SLAP domain from Alkalibacillus: what a nanobody needs at its helix-and-strand site

The target is a SLAP domain-containing protein from the bacterium Alkalibacillus; the sequence used here may be one domain of it. The binder is a nanobody, a single antibody domain that usually grips its target through three loops, CDR1 to CDR3. Both chains are numbered sequentially as shown, not by an antibody scheme.

Target sequence: MQRLMFEPKWDKTIADQDRKWIKAQFNQLIFADDSSIQFTILKHAYNHRNHLLVTVLIHNLSDQPVRLDSTIIDWANQATGTFTVPIDIQAKHSMPWTFIFTDYKTPIDEDDELVIRGWCKKS

Starting nanobody sequence: QVQLQESGGGLVEAGGSLRLSCLGSGLSAIWIEAGWFRQAPGKEREFVASINWQIDDTNYADSVKGRFTISRDNAKNTVYLQMSSLKPEDTAVYYCAGDFALTDLVWGQGTQVTVSS

Folding the sequences together gives this model.
Amino acid sequence: MQRLMFEPKWDKTIADQDRKWIKAQFNQLIFADDSSIQFTILKHAYNHRNHLLVTVLIHNLSDQPVRLDSTIIDWANQATGTFTVPIDIQAKHSMPWTFIFTDYKTPIDEDDELVIRGWCKKS
Amino acid sequence: QVQLQESGGGLVEAGGSLRLSCLGSGLSAIWIEAGWFRQAPGKEREFVASINWQIDDTNYADSVKGRFTISRDNAKNTVYLQMSSLKPEDTAVYYCAGDFALTDLVWGQGTQVTVSS
């Protein structure tokens, strides 16, 4: 059974209203019988430097903890970036996170999927 | 409604220090990034510093590297800009910006910093 988790900084500072809203979004989801990492887009916005912020639920549908380290993530043909999420996402857990893309094409179509394309080799 | 309020500006002699504060109020969302910008009379607004709260990453404009430090106090919902070795060319209105997970970008009203020689 998939469960919702919050990264410690998120958990400590998130207001009850936002926590409830995220839970409601999570509770509407139906997961395929799959052992991959998947994403649900919650919101996009643009930051003070006009970079693209994408807040997602990261779903670990596998039976093992997963750490996203130097992971290449594409948002269809409109954005790509390399990201590290600094904690493990537990087996069968989903976690909210915000990715910041510095290079993107407009207009943004939130119906497009985020996918892991690979990872960068550590030096 | 999310609101940001800067404070700590003022008049200071060259070589001096100031700490600017940016207090968030009415916040119900997670700060993802905070930034400081400045605008001198007759000039365009320029980037000064930013902090990515999720990964504790900071960025600075070349003109302020080594002199300014951005930081955040989670308990007080406040972002700081510690300014040291101030120069007359640092004279500007300083603006705070906040980027949040579930809401749009918010700007503060600005605080004046004046550096005299």

The site combines helix residues (among them Lys9, Trp10, Asp18, Trp21 and Ile22), strand residues (Lys43, Asn47, Leu53, Thr55, Trp97, Thr98 and Ile100) and loop residues such as Ile14, His48 and Arg49. It therefore offers greasy and aromatic surface, polar groups and charges of both signs. In the starting design, CDR1 and CDR2 of the binder cover the Lys9/Trp10 end and the strands around Thr98, while CDR3 runs from Asn47 and His48 across to Trp21.

Structures and outcomes alike are computed: each verdict on binding comes from a model's prediction of the interface, not from a measurement. Each variant is built on the reference, the best design so far, which at first is the starting design.

The first variant carries Q54S, in CDR2, and is predicted to bind worse, so the reference stays. Binder Gln54 hydrogen-bonds to target Trp10 and to the backbone of Thr98, and lies against Trp97. Ser54 keeps only a marginal contact with Lys9, and binder Trp53 and Asp56 lose their contacts with Lys9 too. Serine is probably too short to replace glutamine's polar reach.

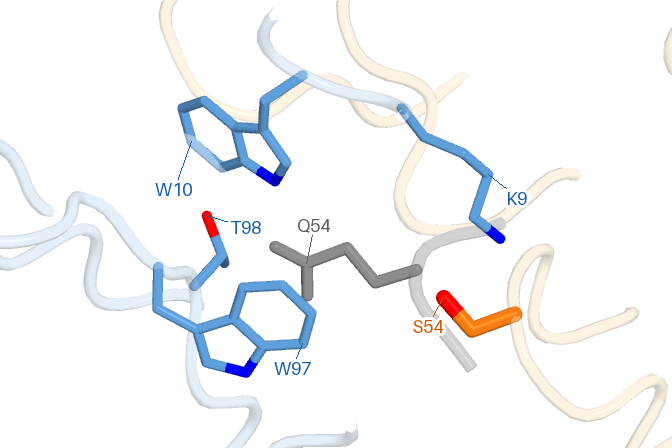
Close-up of Q54S with target residues Lys9, Trp10, Trp97 and Thr98; the old side chain is gray, the new one orange and the target's residues blue. Here and below, any dashes link polar atoms that lie close in one sampled model; the text counts only contacts that most of the models share.

Next come I30L in CDR1 and W53K in CDR2, made together. Predicted affinity decreases, and neither mutation is kept. Ile30 touches target Trp10, Thr13 and Ile14, whereas Leu30 holds only Trp10. Trp53 gives up its packing and backbone hydrogen bond with Lys9, leaving Lys53 with slight contact there. Two positive charges near each other may be unfavorable, but the pair can't be split into separate effects.

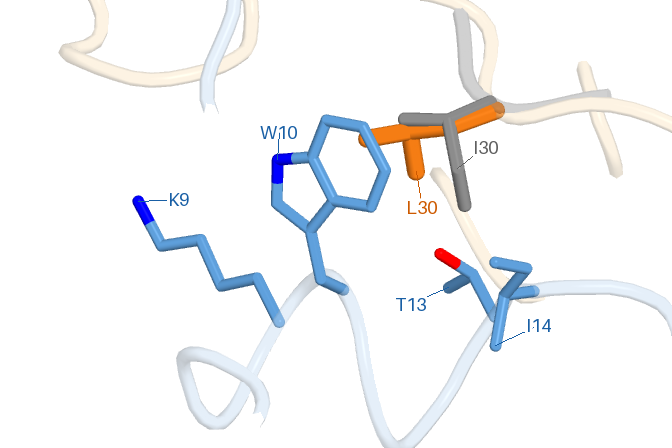
Close-up of I30L with target residues Lys9, Trp10, Thr13 and Ile14.

The G35L variant, also in CDR1, is predicted to bind about as well as the reference, which is retained. Gly35 makes only slight contact with target His48; Leu35 packs against His48 and Arg49. Elsewhere, Glu33 loses His48, Gln54 loses its packing on Thr98, and Asp56 loses its salt bridge with Lys9. The new greasy contact is plausibly offset by these losses.

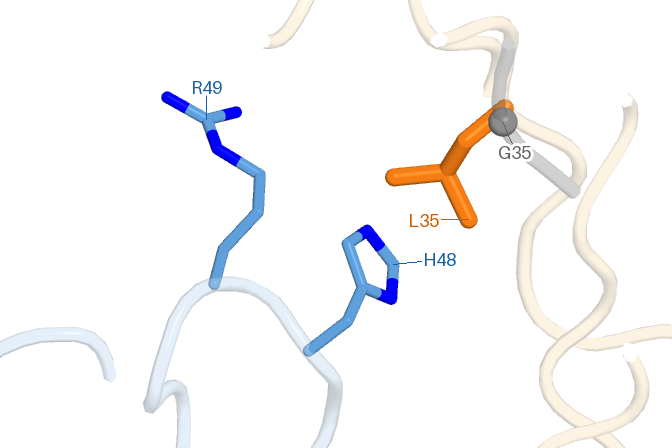
Close-up of G35L with target residues His48 and Arg49.

A101I, in CDR3, brings a large predicted loss, and the mutation is dropped. Ala101 packs on target Trp10 and makes a backbone hydrogen bond to Thr55. Ile101 still meets Trp10 but loses that bond, while Asp99 loses its packing on His48. Isoleucine is bulky and branched close to the backbone, which may suit this loop poorly.

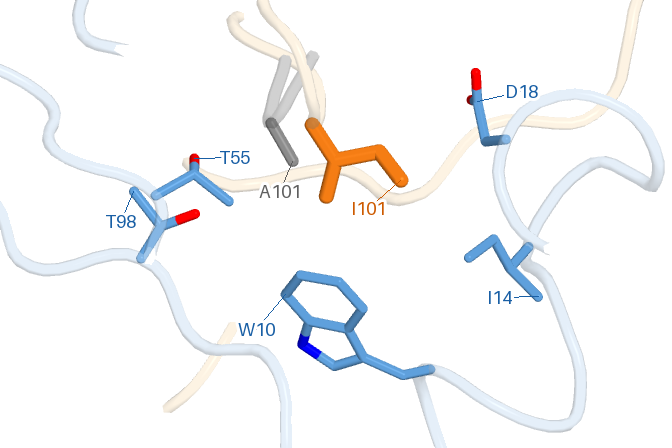
Close-up of A101I with target residues Trp10, Ile14, Asp18, Thr55 and Thr98.

I32L in CDR1 and T103L in CDR3 are tried as a pair, and the variant is predicted to bind worse. The reference is unchanged. Ile32 packs on target Leu53 and Thr98; Leu32 keeps only Thr98. Position 103 stays at the margin of Lys43 and Ala45 with either side chain, so leucine gains nothing visible there. Which mutation matters more is open at this point.

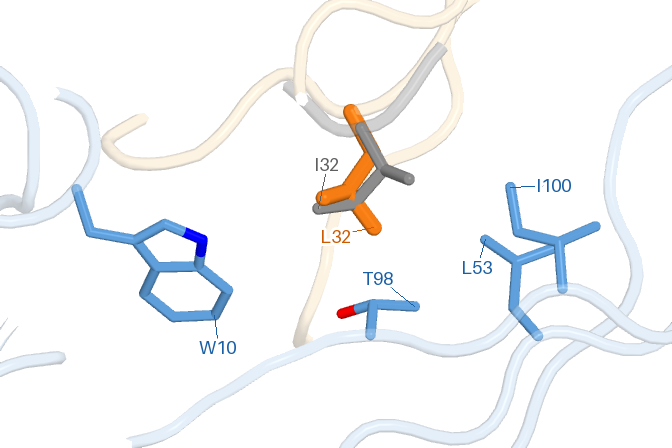
Close-up of I32L with target residues Trp10, Leu53, Thr98 and Ile100.

With D99N, in CDR3, predicted binding is essentially level, and Asp99 remains in the reference. Asp99 hydrogen-bonds to target His48, both side chain and backbone, and packs on Asn47. Asn99 instead hydrogen-bonds to the backbone of Tyr46 and packs on Asn47 and Leu53. One polar arrangement seems to stand in for another, suggesting that the negative charge is not essential.

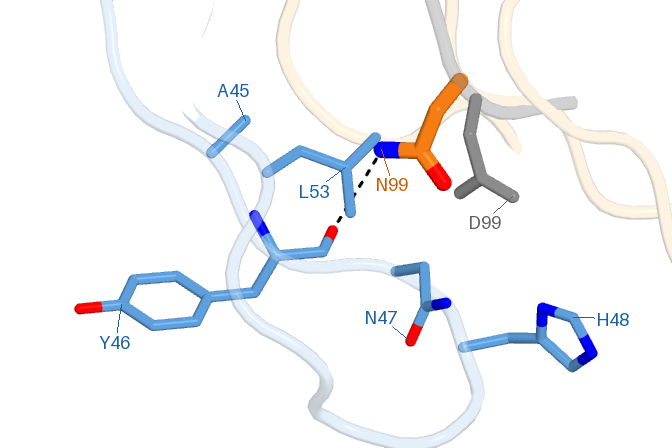
Close-up of D99N with target residues Ala45, Tyr46, Asn47, His48 and Leu53.

I30L returns, this time beside Q54S, and the double variant shows a large predicted loss. It is not carried forward. The model places neither new side chain with confidence, so its contacts can't explain the result in detail. Q54S alone already lowers predicted binding; the share due to Leu30 is unknown.

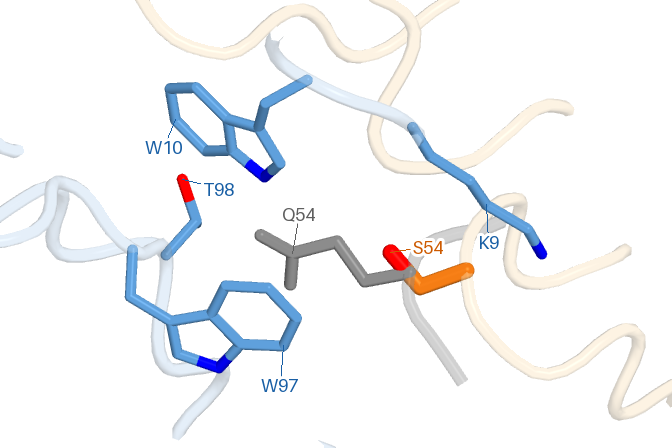
Close-up of Q54S with target residues Lys9, Trp10, Trp97 and Thr98.

D104Q, in CDR3, leaves predicted affinity nearly unchanged, and the reference keeps Asp104. The aspartate forms a salt bridge with target Lys43, while Gln104 has no lasting contact. Leu102 now packs on Lys43, and Gln54 gains a backbone hydrogen bond to Lys9, though Trp53 loses its packing there. The salt bridge apparently contributes little to the prediction.

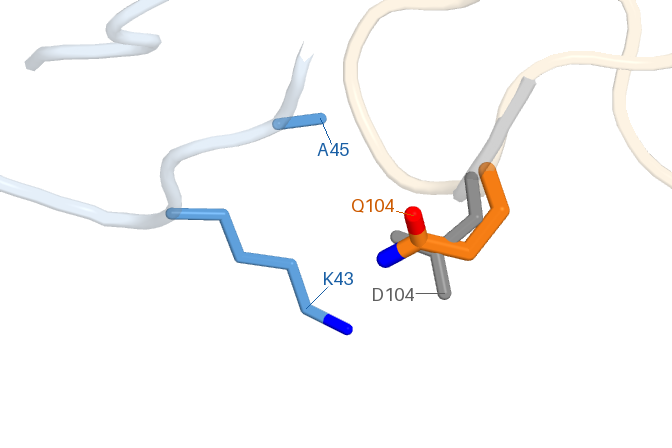
Close-up of D104Q with target residues Lys43 and Ala45.

N52I in CDR2 is combined with A97Q in CDR3, and predicted binding falls sharply. Both mutations are set aside. Ile52 improves a slight contact with target Ile100 into real packing, but Gln97 loses the contact that Ala97 has with His48. Glu33 also loses His48, and Gln54 its hydrogen bond to Trp10. The added greasy contact evidently does not compensate, though the two mutations' effects remain tangled.

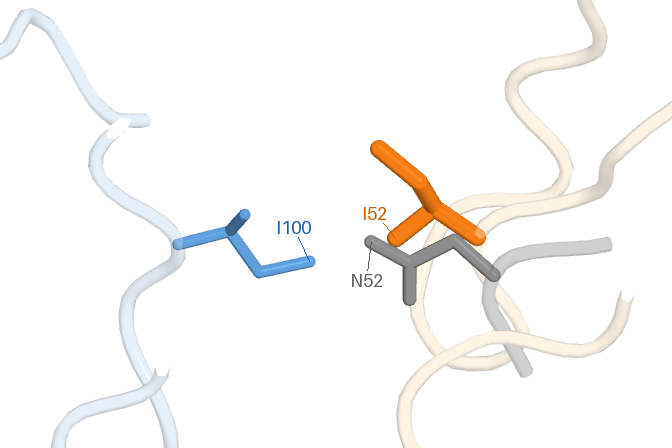
Close-up of N52I with target residue Ile100.

E33Y and G35K, both in CDR1, are introduced together; the result is a large predicted loss, and the reference stands. Glu33 hydrogen-bonds to target Asn47 and packs on His48 and Ile100, while Gly35 sits at the edge of His48. Neither replacement is placed reliably. Lys35 would bring positive charge towards Arg49, a possible problem, but this pair alone can't assign blame.

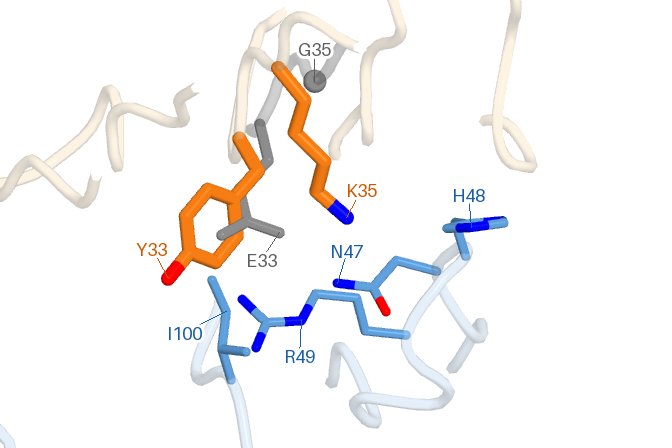
Close-up of E33Y and G35K with target residues Asn47, His48, Arg49 and Ile100.

I30V in CDR1 and L102F in CDR3 also arrive as a pair, and this variant is predicted to bind better. It becomes the new reference, with both mutations carried forward. Val30 keeps target Trp10 and Ile14 but gives up Thr13, to which neighboring Ala29 now makes a backbone hydrogen bond. Leu102 packs on Asp18, Trp21 and Ile22; Phe102 keeps all three and adds Trp10, Lys43 and Thr55. A broad aromatic ring probably suits this tryptophan-rich patch, but the share of each mutation is not separated.

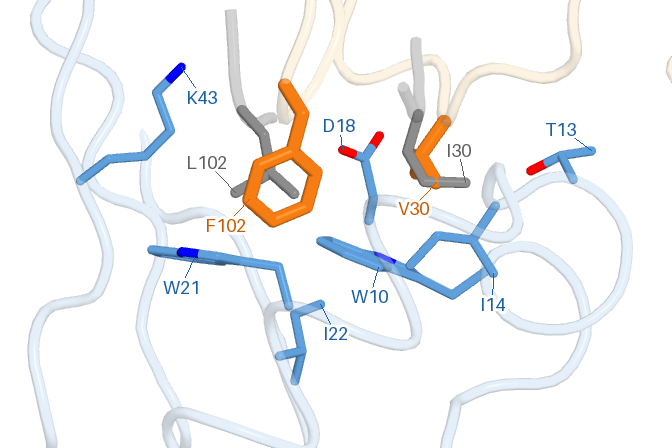
Close-up of L102F and I30V with target residues Trp10, Thr13, Ile14, Asp18, Trp21, Ile22 and Lys43.

On this reference, A101L is predicted to make no real difference, so Ala101 stays. Alanine packs on target Trp10; Leu101 does too, and adds Ile14 and Thr55. In exchange, Phe102 loses Trp10 and Ile32 loses Ile100. Leucine seems to be tolerated here, but its extra contacts are probably paid for by its neighbors.

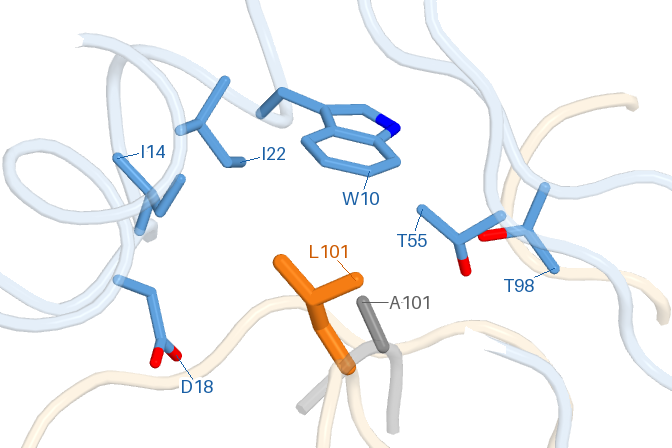
Close-up of A101L with target residues Trp10, Ile14, Asp18, Ile22, Thr55 and Thr98.

I32L is now tested by itself, and predicted affinity decreases; Ile32 is kept. In this reference the isoleucine packs on target Leu53, Thr98 and Ile100, but Leu32 holds only Thr98. The two side chains are equally greasy, so the difference probably lies in shape.

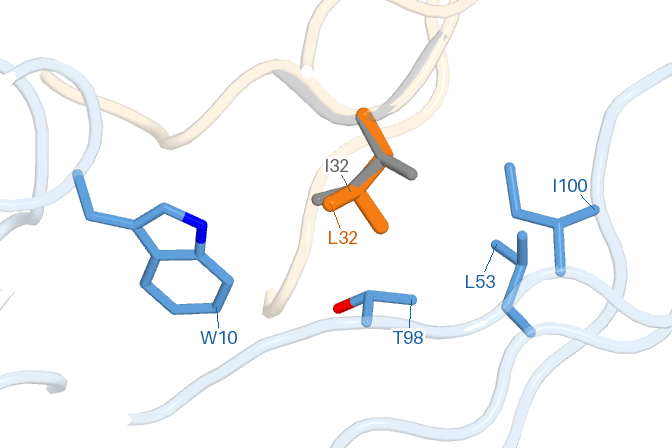
Close-up of I32L with target residues Trp10, Leu53, Thr98 and Ile100.

I32F in CDR1 and Q54W in CDR2 come together, and the variant is predicted to bind far worse. The reference does not change. Ile32 has its three greasy or partly greasy neighbors, and Gln54 its hydrogen bonds to target Trp10 and the Thr98 backbone. Neither aromatic replacement is confidently placed. Both are much larger, and crowding is a likely factor, though the pair hides which one does the harm.

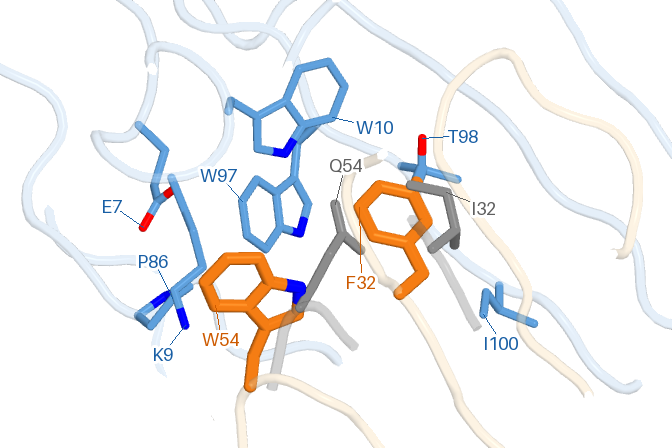
Close-up of Q54W and I32F with target residues Glu7, Lys9, Trp10, Pro86, Trp97, Thr98 and Ile100.

D99V, in CDR3, is predicted to boost binding, and it joins I30V and L102F in the reference. Asp99's hydrogen bonds to target His48 disappear, leaving Val99 packed on Asn47. Nearby, Leu105 gains packing on Asn47 and Val106 a backbone hydrogen bond to His48, while Glu33 loses His48. Since neutral but polar asparagine brought no change earlier, valine's greasy character may be what helps.

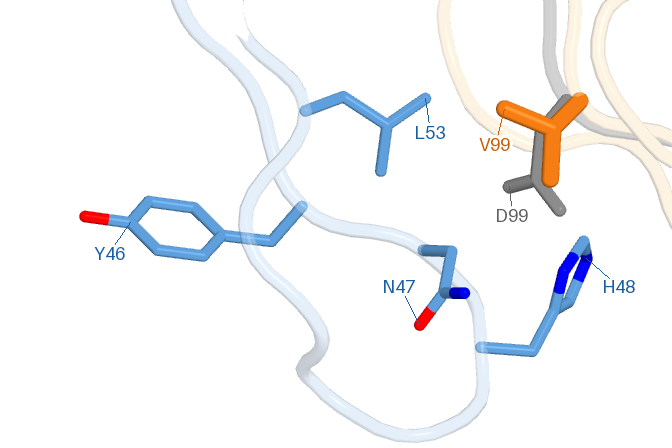
Close-up of D99V with target residues Tyr46, Asn47, His48 and Leu53.

E33Y is examined alone, in CDR1, and the predicted loss is large. Glu33 therefore remains. The glutamate hydrogen-bonds to target Asn47 and packs on Ile100; Tyr33 only packs on Asn47. Tyrosine is bulkier and lacks the negative charge, and it evidently can't do glutamate's job here.

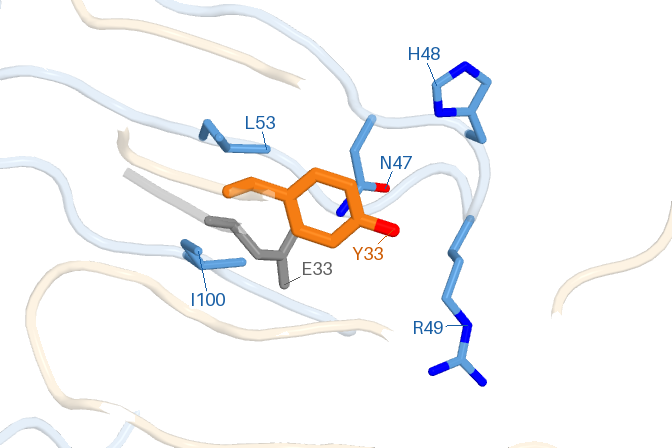
Close-up of E33Y with target residues Asn47, His48, Arg49, Leu53 and Ile100.

T103R, in CDR3, is predicted to bind better and is carried forward. Thr103 has no lasting contact in the reference, whereas Arg103 forms a salt bridge with target Asp18. Phe102 also packs on Thr55. The attraction between opposite charges is the likely reason for the gain.

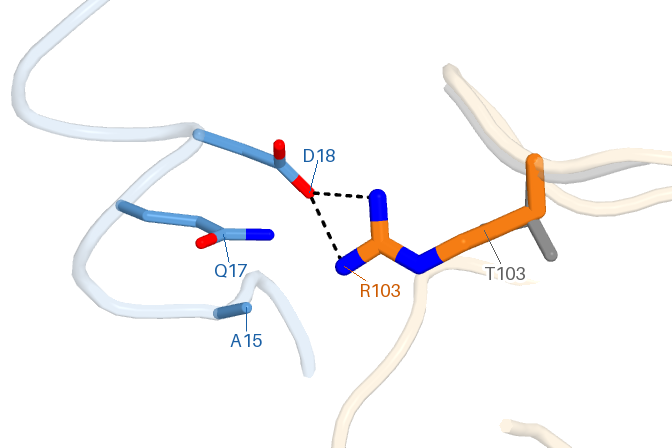
Close-up of T103R with target residues Ala15, Gln17 and Asp18.

This last reference is the best design overall, carrying I30V, L102F, D99V and T103R. Its predicted improvement over the starting design is large, and the model is confident of the interface. Whether it really binds is unknown.

Final nanobody sequence: QVQLQESGGGLVEAGGSLRLSCLGSGLSAVWIEAGWFRQAPGKEREFVASINWQIDDTNYADSVKGRFTISRDNAKNTVYLQMSSLKPEDTAVYYCAGVFAFRDLVWGQGTQVTVSS

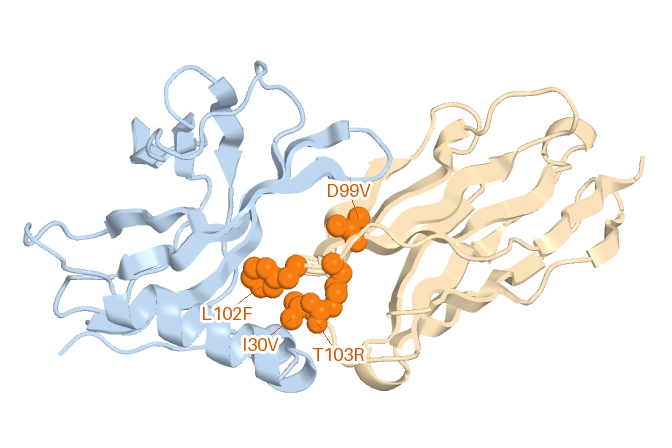
The whole final complex, with the target pale blue, the binder pale orange and the side chains that differ from the start shown as orange spheres.

What this target wants, according to the predictions, is a greasy and aromatic core framed by a few well-placed polar groups. Position 102 faces Trp10, Trp21 and Ile22, where a large aromatic side chain is favored; the evidence for phenylalanine comes jointly with valine at position 30. Position 32 favors isoleucine against Leu53, Thr98 and Ile100, since leucine alone lowers the prediction.

Two polar positions deserve protection. Position 54 needs glutamine's length and hydrogen bonds to reach Trp10 and the Thr98 backbone, and position 33 needs glutamate for Asn47. By contrast, not every polar contact is valuable: position 99 does better with small, greasy valine than with aspartate or asparagine, and position 104 can lose its salt bridge to Lys43 at little predicted cost. At position 103, arginine is favored because it can pair with Asp18.

The predictions advise against tyrosine at position 33, serine at 54 and isoleucine at 101, where alanine or leucine serves about equally well. Position 35 accepts leucine without gain. Leucine at 30, lysine at 35 or 53, isoleucine at 52, glutamine at 97, leucine at 103, and the aromatics at 32 and 54 were seen only in losing pairs, so they are doubtful rather than excluded. More broadly, an added contact helps only if its neighbors keep theirs.